The target was a DUF433 domain-containing protein.

Target sequence: MATKTLDQHIEVTPGIAGGKPRIAGHRITVQNIVIWHERIGKSVDEIVSEYDLTLADVYAALAYYYDHRSEIDHDIEESKAFIEALRESAPSKLKQKLHEAED

Starting nanobody, numbered sequentially along its chain: DVQLVESGGGLVQAGGSLRLSCAASGFTSDDSVSYWGRQAPGKGREWVSFIFDYNGPTAYASSVKGRFTISRDNAKNTLYLQMNNLKPEDTALYYCAKFNILFGDLSLFSWGQGTQVTVSS

The two are predicted to dock like this:
Amino acid sequence: MATKTLDQHIEVTPGIAGGKPRIAGHRITVQNIVIWHERIGKSVDEIVSEYDLTLADVYAALAYYYDHRSEIDHDIEESKAFIEALRESAPSKLKQKLHEAED
Amino acid sequence: DVQLVESGGGLVQAGGSLRLSCAASGFTSDDSVSYWGRQAPGKGREWVSFIFDYNGPTAYASSVKGRFTISRDNAKNTLYLQMNNLKPEDTALYYCAKFNILFGDLSLFSWGQGTQVTVSS
Repeated sequence: MATKTLDQHIEVTPGIAGGKPRIAGHRITVQNIVIWHERIGKSVDEIVSEYDLTLADVYAALAYYYDHRSEIDHDIEESKAFIEALRESAPSKLKQKLHEAED
Repeated sequence: DVQLVESGGGLVQAGGSLRLSCAASGFTSDDSVSYWGRQAPGKGREWVSFIFDYNGPTAYASSVKGRFTISRDNAKNTLYLQMNNLKPEDTALYYCAKFNILFGDLSLFSWGQGTQVTVSS
């Protein structure tokens, strides 16, 4: 019987999610999990239920984050900077849509 | 789905110029945004420039403003990045992406695989 390792939960694929680390078989990134759990304060159980993930998926993403903390933290800050630049530049209709997606 | 393919990367001397292309197979809408980002070896990803696809505004990261110009050819469904006065710190894998805000989460948009730009001193 093969034992699933933590590496099997996380994939990095060029052209998918910008090559960012993600849950295997999903477009949900490690960065998404970190923002939802560490910054917004959603419980692991809430994330599992809302996004049809397993407990193992979510804990693997958090473990990956702590092994790659500066990379993921940088990506989070870059995403914030990019969203702010988009919001500042967008036509009025598009600004509203971008603000709603951020929230 | 939209597929994105970058081209135009290569080796260039400092002070030189390159033009990157990003060919899209698919469609463009009024609500879509085209984007160039980059990642240098051992460094984090950073956004470089974006354009709102249909006669919309452009924006540039401060590190490239005045040197890089983003543009689109809507007839060819192709995004361009003209890079002038290149510096060794511009060395990176450059990738394009396309976002359509009608689908919500920006992380769900299409991405290319990238083209390498290397600037020698």

All structures and effects on binding described here were computed, and none was tested by experiment.

The first candidate carried F52Q in CDR2. Judged against the starting design, which served as the reference, it conferred diminished predicted binding. F52 had rested against the target's L86, S89, A90 and L94, whereas the glutamine variant could not be placed reliably. A flexible, polar amide was probably a poor substitute for a flat ring on this largely nonpolar surface.

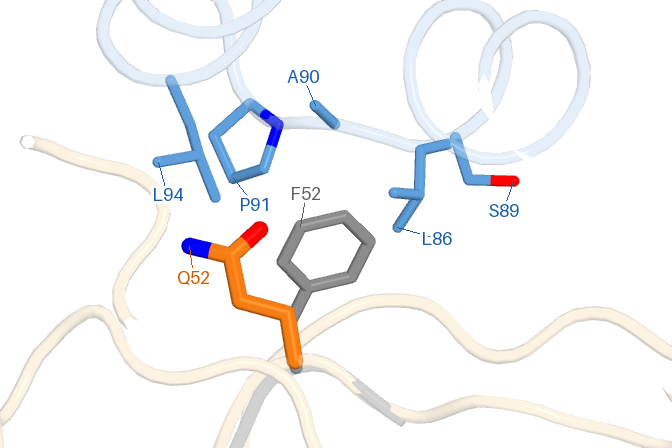
F52Q overlaid on the reference pose near target L86, S89, A90, P91 and L94, with the old side chain gray, the new one orange and target residues blue. These views use one predicted model apiece and draw its polar contacts as dashes; only those that persist from model to model count as bonds in the text.

The F50M candidate, also edited in CDR2, was a worse predicted binder than the reference. F50 had lain along a target helix, touching F82, A85, L86 and S89. No dependable pose emerged with methionine. Since methionine is also hydrophobic, the result suggested that the shape and rigidity of the ring mattered too.

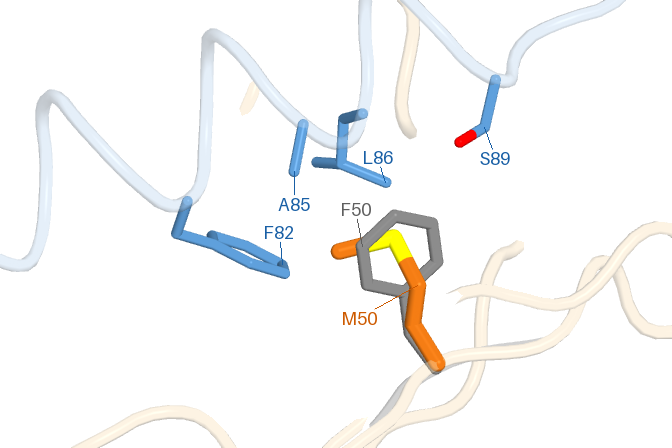
F50M overlaid on the reference pose, with target F82, A85, L86 and S89.

Under I101L, in CDR3, modeled affinity held about steady. Isoleucine and leucine both sat against the target's L94 and L98, so this patch seemed to accept an aliphatic side chain of that size regardless of where it branched. With no clear gain, the reference kept I101.

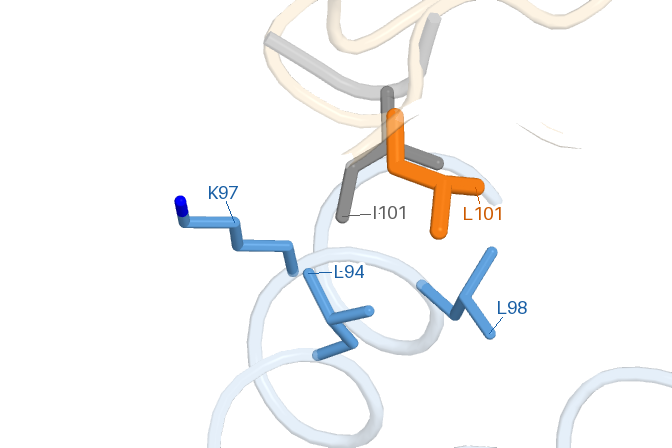
I101L beside target L94, K97 and L98.

I'd call Y35F, in CDR1, a loser for predicted binding. Y35 had leaned on the target's F82, and the variant's placement was uncertain. The edit kept the ring and removed only the hydroxyl, so the original packing contact did not explain the loss.

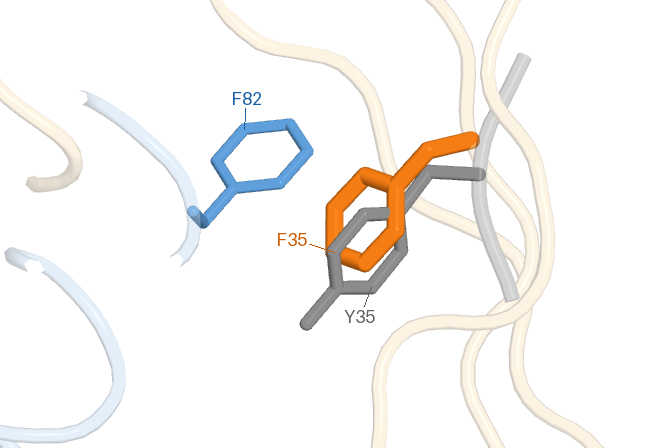
Y35F beside target F82.

The next candidate combined F52Y and P57E in CDR2, which together conferred weaker predicted binding than the reference. F52 had covered the target patch around L86 and A90, and P57 had met target S89; the new contacts could not be established. Both edits added polarity, and one also removed proline's backbone constraint, but neither could be blamed separately.

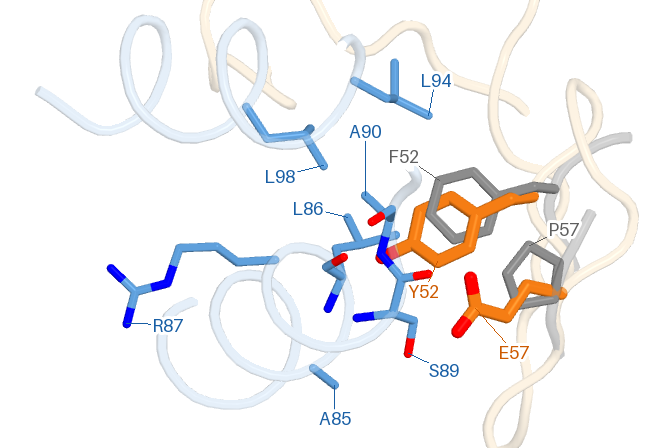
F52Y and P57E overlaid on the reference pose, with target residues including L86, S89, A90 and L94.

The F52V candidate was expected to bind the target less well than the reference, and it yielded no trustworthy pose. Valine kept the position nonpolar but was probably too short to span the target surface from L86 to L94 as phenylalanine had. Read alongside F52Q, this pointed to a need for a broad hydrophobic face.

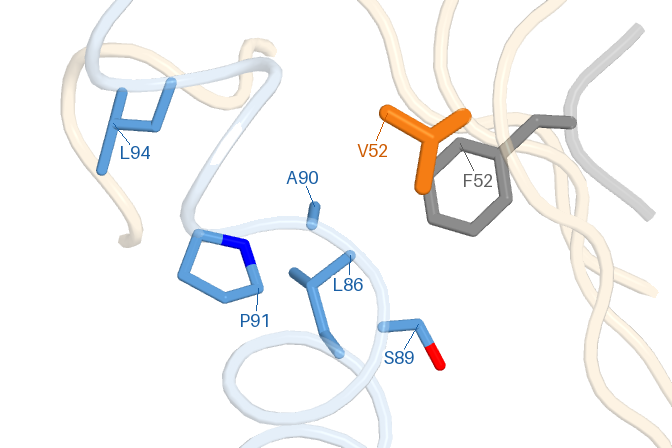
F52V among target L86, S89, A90, P91 and L94.

Under F50W and F52L together, computed affinity went down. The two CDR2 phenylalanines had covered adjoining parts of the target, sharing L86 and S89. Enlarging one while making the other smaller and aliphatic left the binding arrangement unresolved, perhaps because the pair no longer matched the contour of the helix.

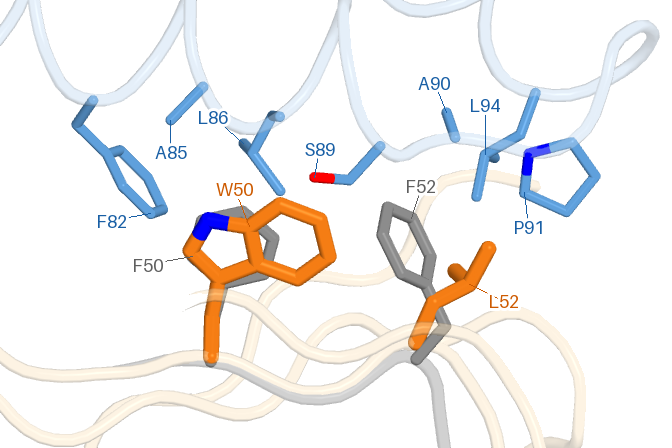
F50W and F52L overlaid on the reference pose, with target residues including F82, L86, S89 and L94.

I'd count S107L, in CDR3, as a predicted loss. S107 had only grazed the target's N32, and the leucine variant had no well-defined pose. A bulky nonpolar group may have been hard to accommodate beside that polar residue. A light contact does not necessarily mean there is room to grow.

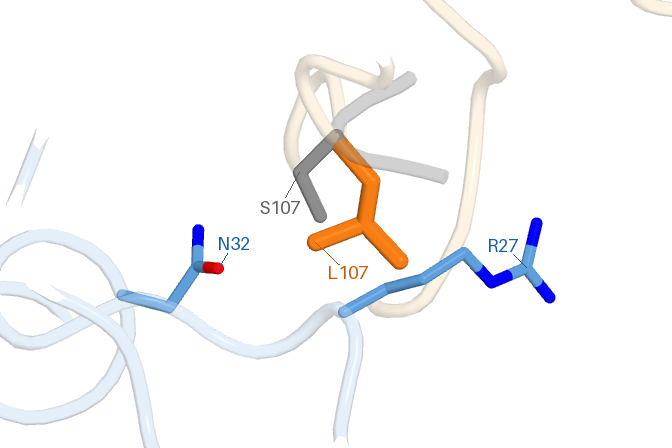
S107L near target R27 and N32.

Judged against the reference, the CDR1 pair V33Y and Y35F reduced modeled binding. V33 had touched the target's L86 and Y35 its F82, but their replacements could not be located with confidence. Tyrosine might have crowded the space that valine occupied. However, Y35F had already been unfavorable alone, so the effect of V33Y remained unknown.

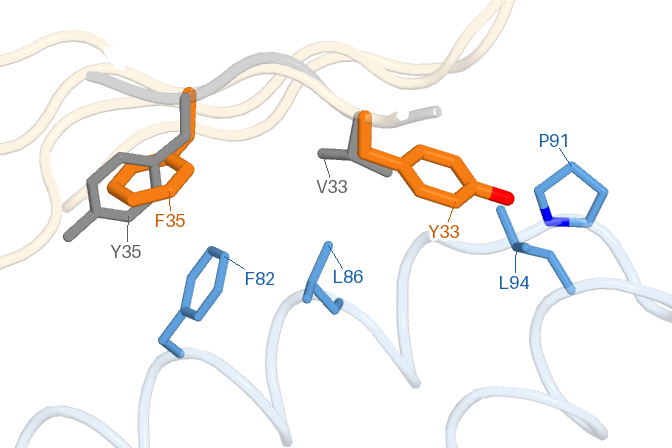
V33Y and Y35F overlaid on the reference pose, with target F82, L86, P91 and L94.

The candidate with F50W alone was a poorer predicted binder than the reference. Phenylalanine's fit against target F82, A85, L86 and S89 gave way to an uncertain pose. Tryptophan preserved aromatic character but added bulk, and with methionine also disfavored, the site appeared selective for both size and shape.

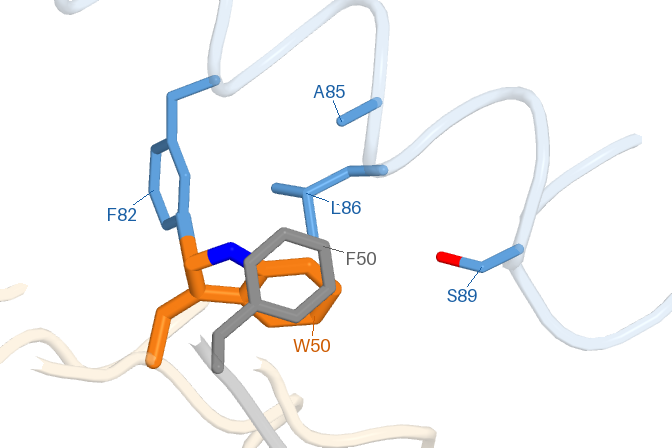
F50W beside target F82, A85, L86 and S89.

With F50Y in CDR2 and L108W in CDR3, expected affinity fell. F50 had been seated on the target helix around A85 and L86, while L108 had only brushed target R27. The variant could not be positioned reliably. Burying a hydroxyl or accommodating a large indole could each have been costly, and this candidate did not distinguish between them.

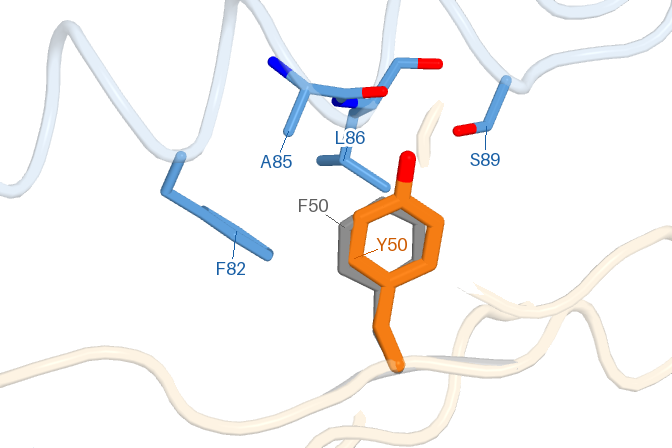
F50Y overlaid on the reference pose, with target F82, A85, L86 and S89.

I'd call the CDR3 pair F103N and L106D a winner for predicted binding. Position 103 had no persistent target contact before or after. L106 had lain against the target's I83, whereas D106 formed a salt bridge with its K20, and the binder's S107 gained contact with target R27. Pairing a carboxylate with lysine was a plausible source of the gain, although neither edit was tried alone. Both were carried forward in the new reference.

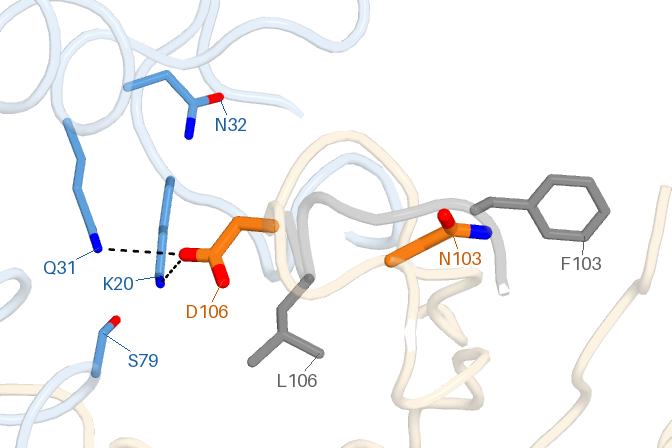
L106D and F103N, with the earlier binder overlaid on the new pose, near target K20, Q31, N32 and S79.

Against this updated reference, G104L in CDR3 conferred greatly improved predicted binding. Glycine, which lacks a side chain, had made no lasting contact, while leucine reached the target's I83 and L98. Covering these hydrophobic helix residues apparently outweighed the loss of a contact between the binder's I101 and target L86. The candidate became the reference.

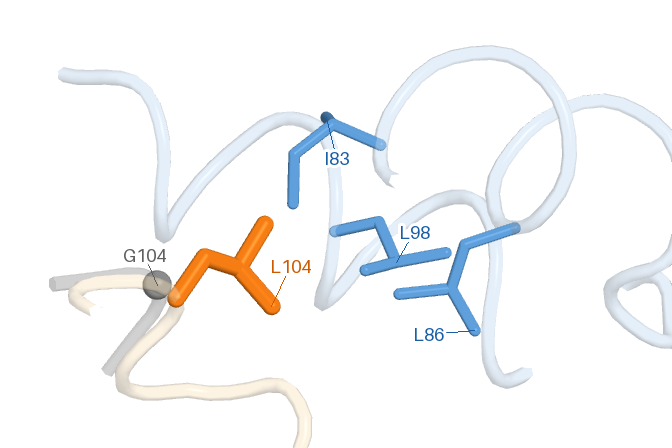
G104L among target I83, L86 and L98.

The candidate combining F52L in CDR2 with D105L in CDR3 was a worse modeled binder than the reference. F52 had contacted target L86, S89, A90, P91 and L94, of which leucine retained only A90. D105 had formed a hydrogen bond with target N32, whereas L105 merely skimmed N32 and W36. Elsewhere, I101 regained target L86, but the binder lost D31's salt bridge to K97, P57's contact with P91 and F109's with F82. Reduced packing and lost polar bonds could both have contributed.

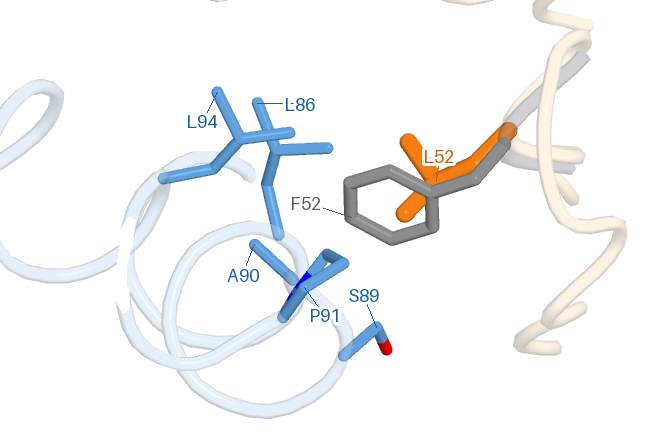
F52L among target L86, S89, A90, P91 and L94.

Under F50W, now made on the reference containing L104, predicted affinity dropped sharply. Tryptophan kept target F82, L86 and S89 but lost A85. In CDR3, L104 exchanged target L98 for L86, and D106 gained a hydrogen bond to target Q31. The larger ring may have shifted how the binder sat, at a cost the new contacts did not repay.

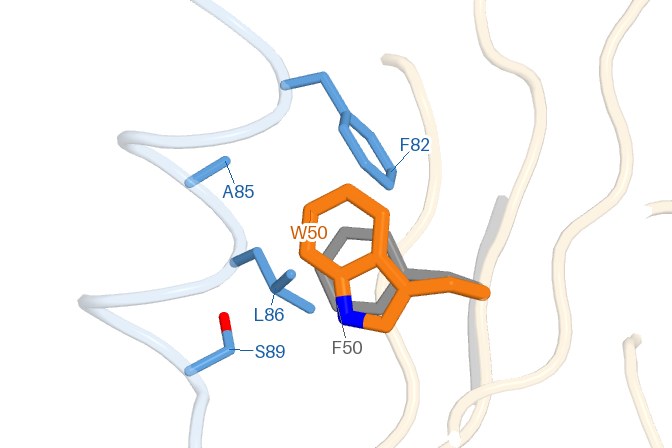
F50W with target F82, A85, L86 and S89.

I'd rate F52L in CDR2 plus L104R in CDR3 a heavy loss for predicted binding. The edits removed the ring that had covered the target from L86 to L94 and put a charge where leucine had met target I83 and L98. No convincing pose remained. Disturbing both hydrophobic patches was a likely cause, though each edit's share was unknown.

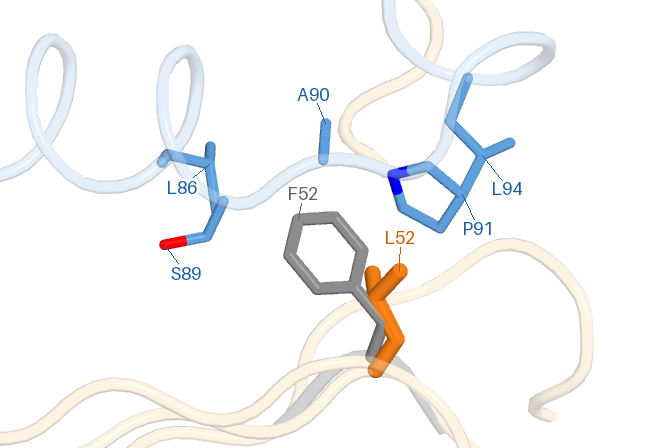
F52L overlaid on the reference pose, with target L86, S89, A90, P91 and L94.

Compared with the reference, F99Y in CDR3 conferred diminished computed binding. Both rings contacted the target's F82 and L86, but L104 lost its contact with target L98, and framework residue Q113 lost target P14. The added hydroxyl may have been awkward in these nonpolar surroundings, forcing adjustments elsewhere in the interface.

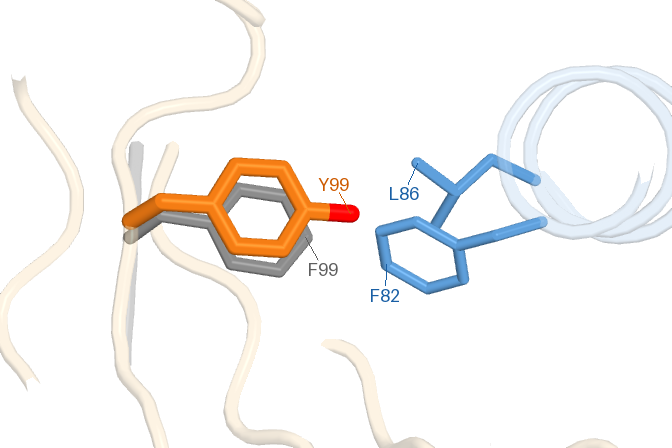
F99Y beside target F82 and L86.

The L102R candidate, edited in CDR3, was a better predicted binder than the reference. Leucine had rested against the target's K97, and arginine placed a positive charge near that same lysine, which would ordinarily be unfavorable. The local contact therefore did not explain the gain. The binder's S107 did acquire a hydrogen bond to target N32, so a change in the loop's seating may have helped. R102 was kept in the new reference.

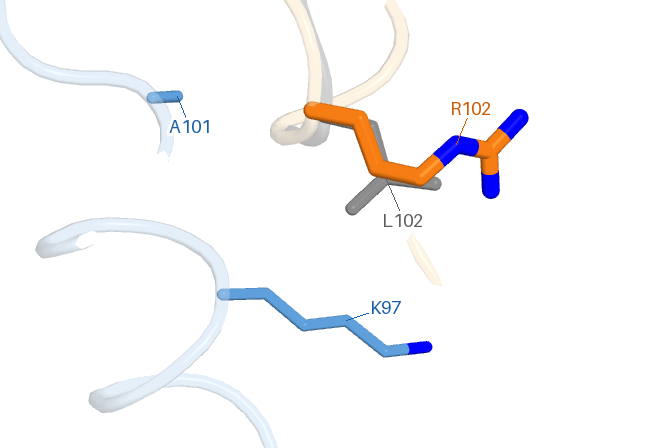
L102R near target K97 and A101.

Under S107G, in CDR3, expected affinity went down. Glycine preserved the backbone hydrogen bond to the target's R27 but lacked the hydroxyl that had bonded to N32, and it may also have loosened the loop. Together with the earlier S107L result, this suggested that a small polar side chain suited the position, and S107 stayed.

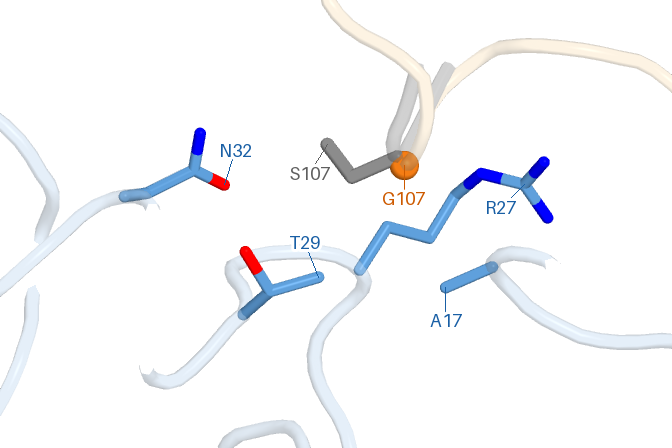
S107G with target A17, R27, T29 and N32.

The best design overall carried L102R, F103N, G104L and L106D. It was predicted to bind far better than the starting nanobody, and its interface was modeled with confidence.

Final sequence: DVQLVESGGGLVQAGGSLRLSCAASGFTSDDSVSYWGRQAPGKGREWVSFIFDYNGPTAYASSVKGRFTISRDNAKNTLYLQMNNLKPEDTALYYCAKFNIRNLDDSLFSWGQGTQVTVSS

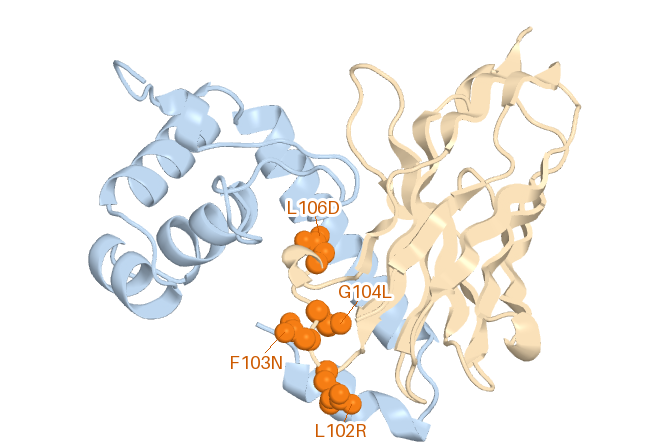
The whole final complex, with the target pale blue, the binder pale orange and the side chains that differ from the start as orange spheres.

Taken together, the predictions favored a binder that covered the target's hydrophobic helical surface, particularly F82, I83, L86, L94 and L98, with closely fitting nonpolar side chains. Phenylalanine was preferred at binder positions 50, 52 and 99, and tyrosine over phenylalanine at 35. Leucine at 104, reaching target I83 and L98, gave the largest predicted gain, while position 101 accepted either isoleucine or leucine.

Beside that surface, the favored design used polar CDR3 residues: S107 bonded to target R27 and N32, D105 bonded to N32, and D106 paired with K20. The aspartates were assessed only in paired edits, as was N103, and the preference for arginine at 102 had no clear local explanation. Other contacts were never edited, so their importance was inferred from structure alone. These included the binder's D31 with target K97, framework R45 with the acidic E71 and D75, W47 with F82 and A85, and W111 with the target loop at G15, A17 and G18.

The predictions argued against replacing F50 with a bulkier or more flexible side chain, shrinking F52 or making it polar, adding a hydroxyl at 99 or removing one at 35, and exchanging S107 for either a large hydrophobic residue or glycine.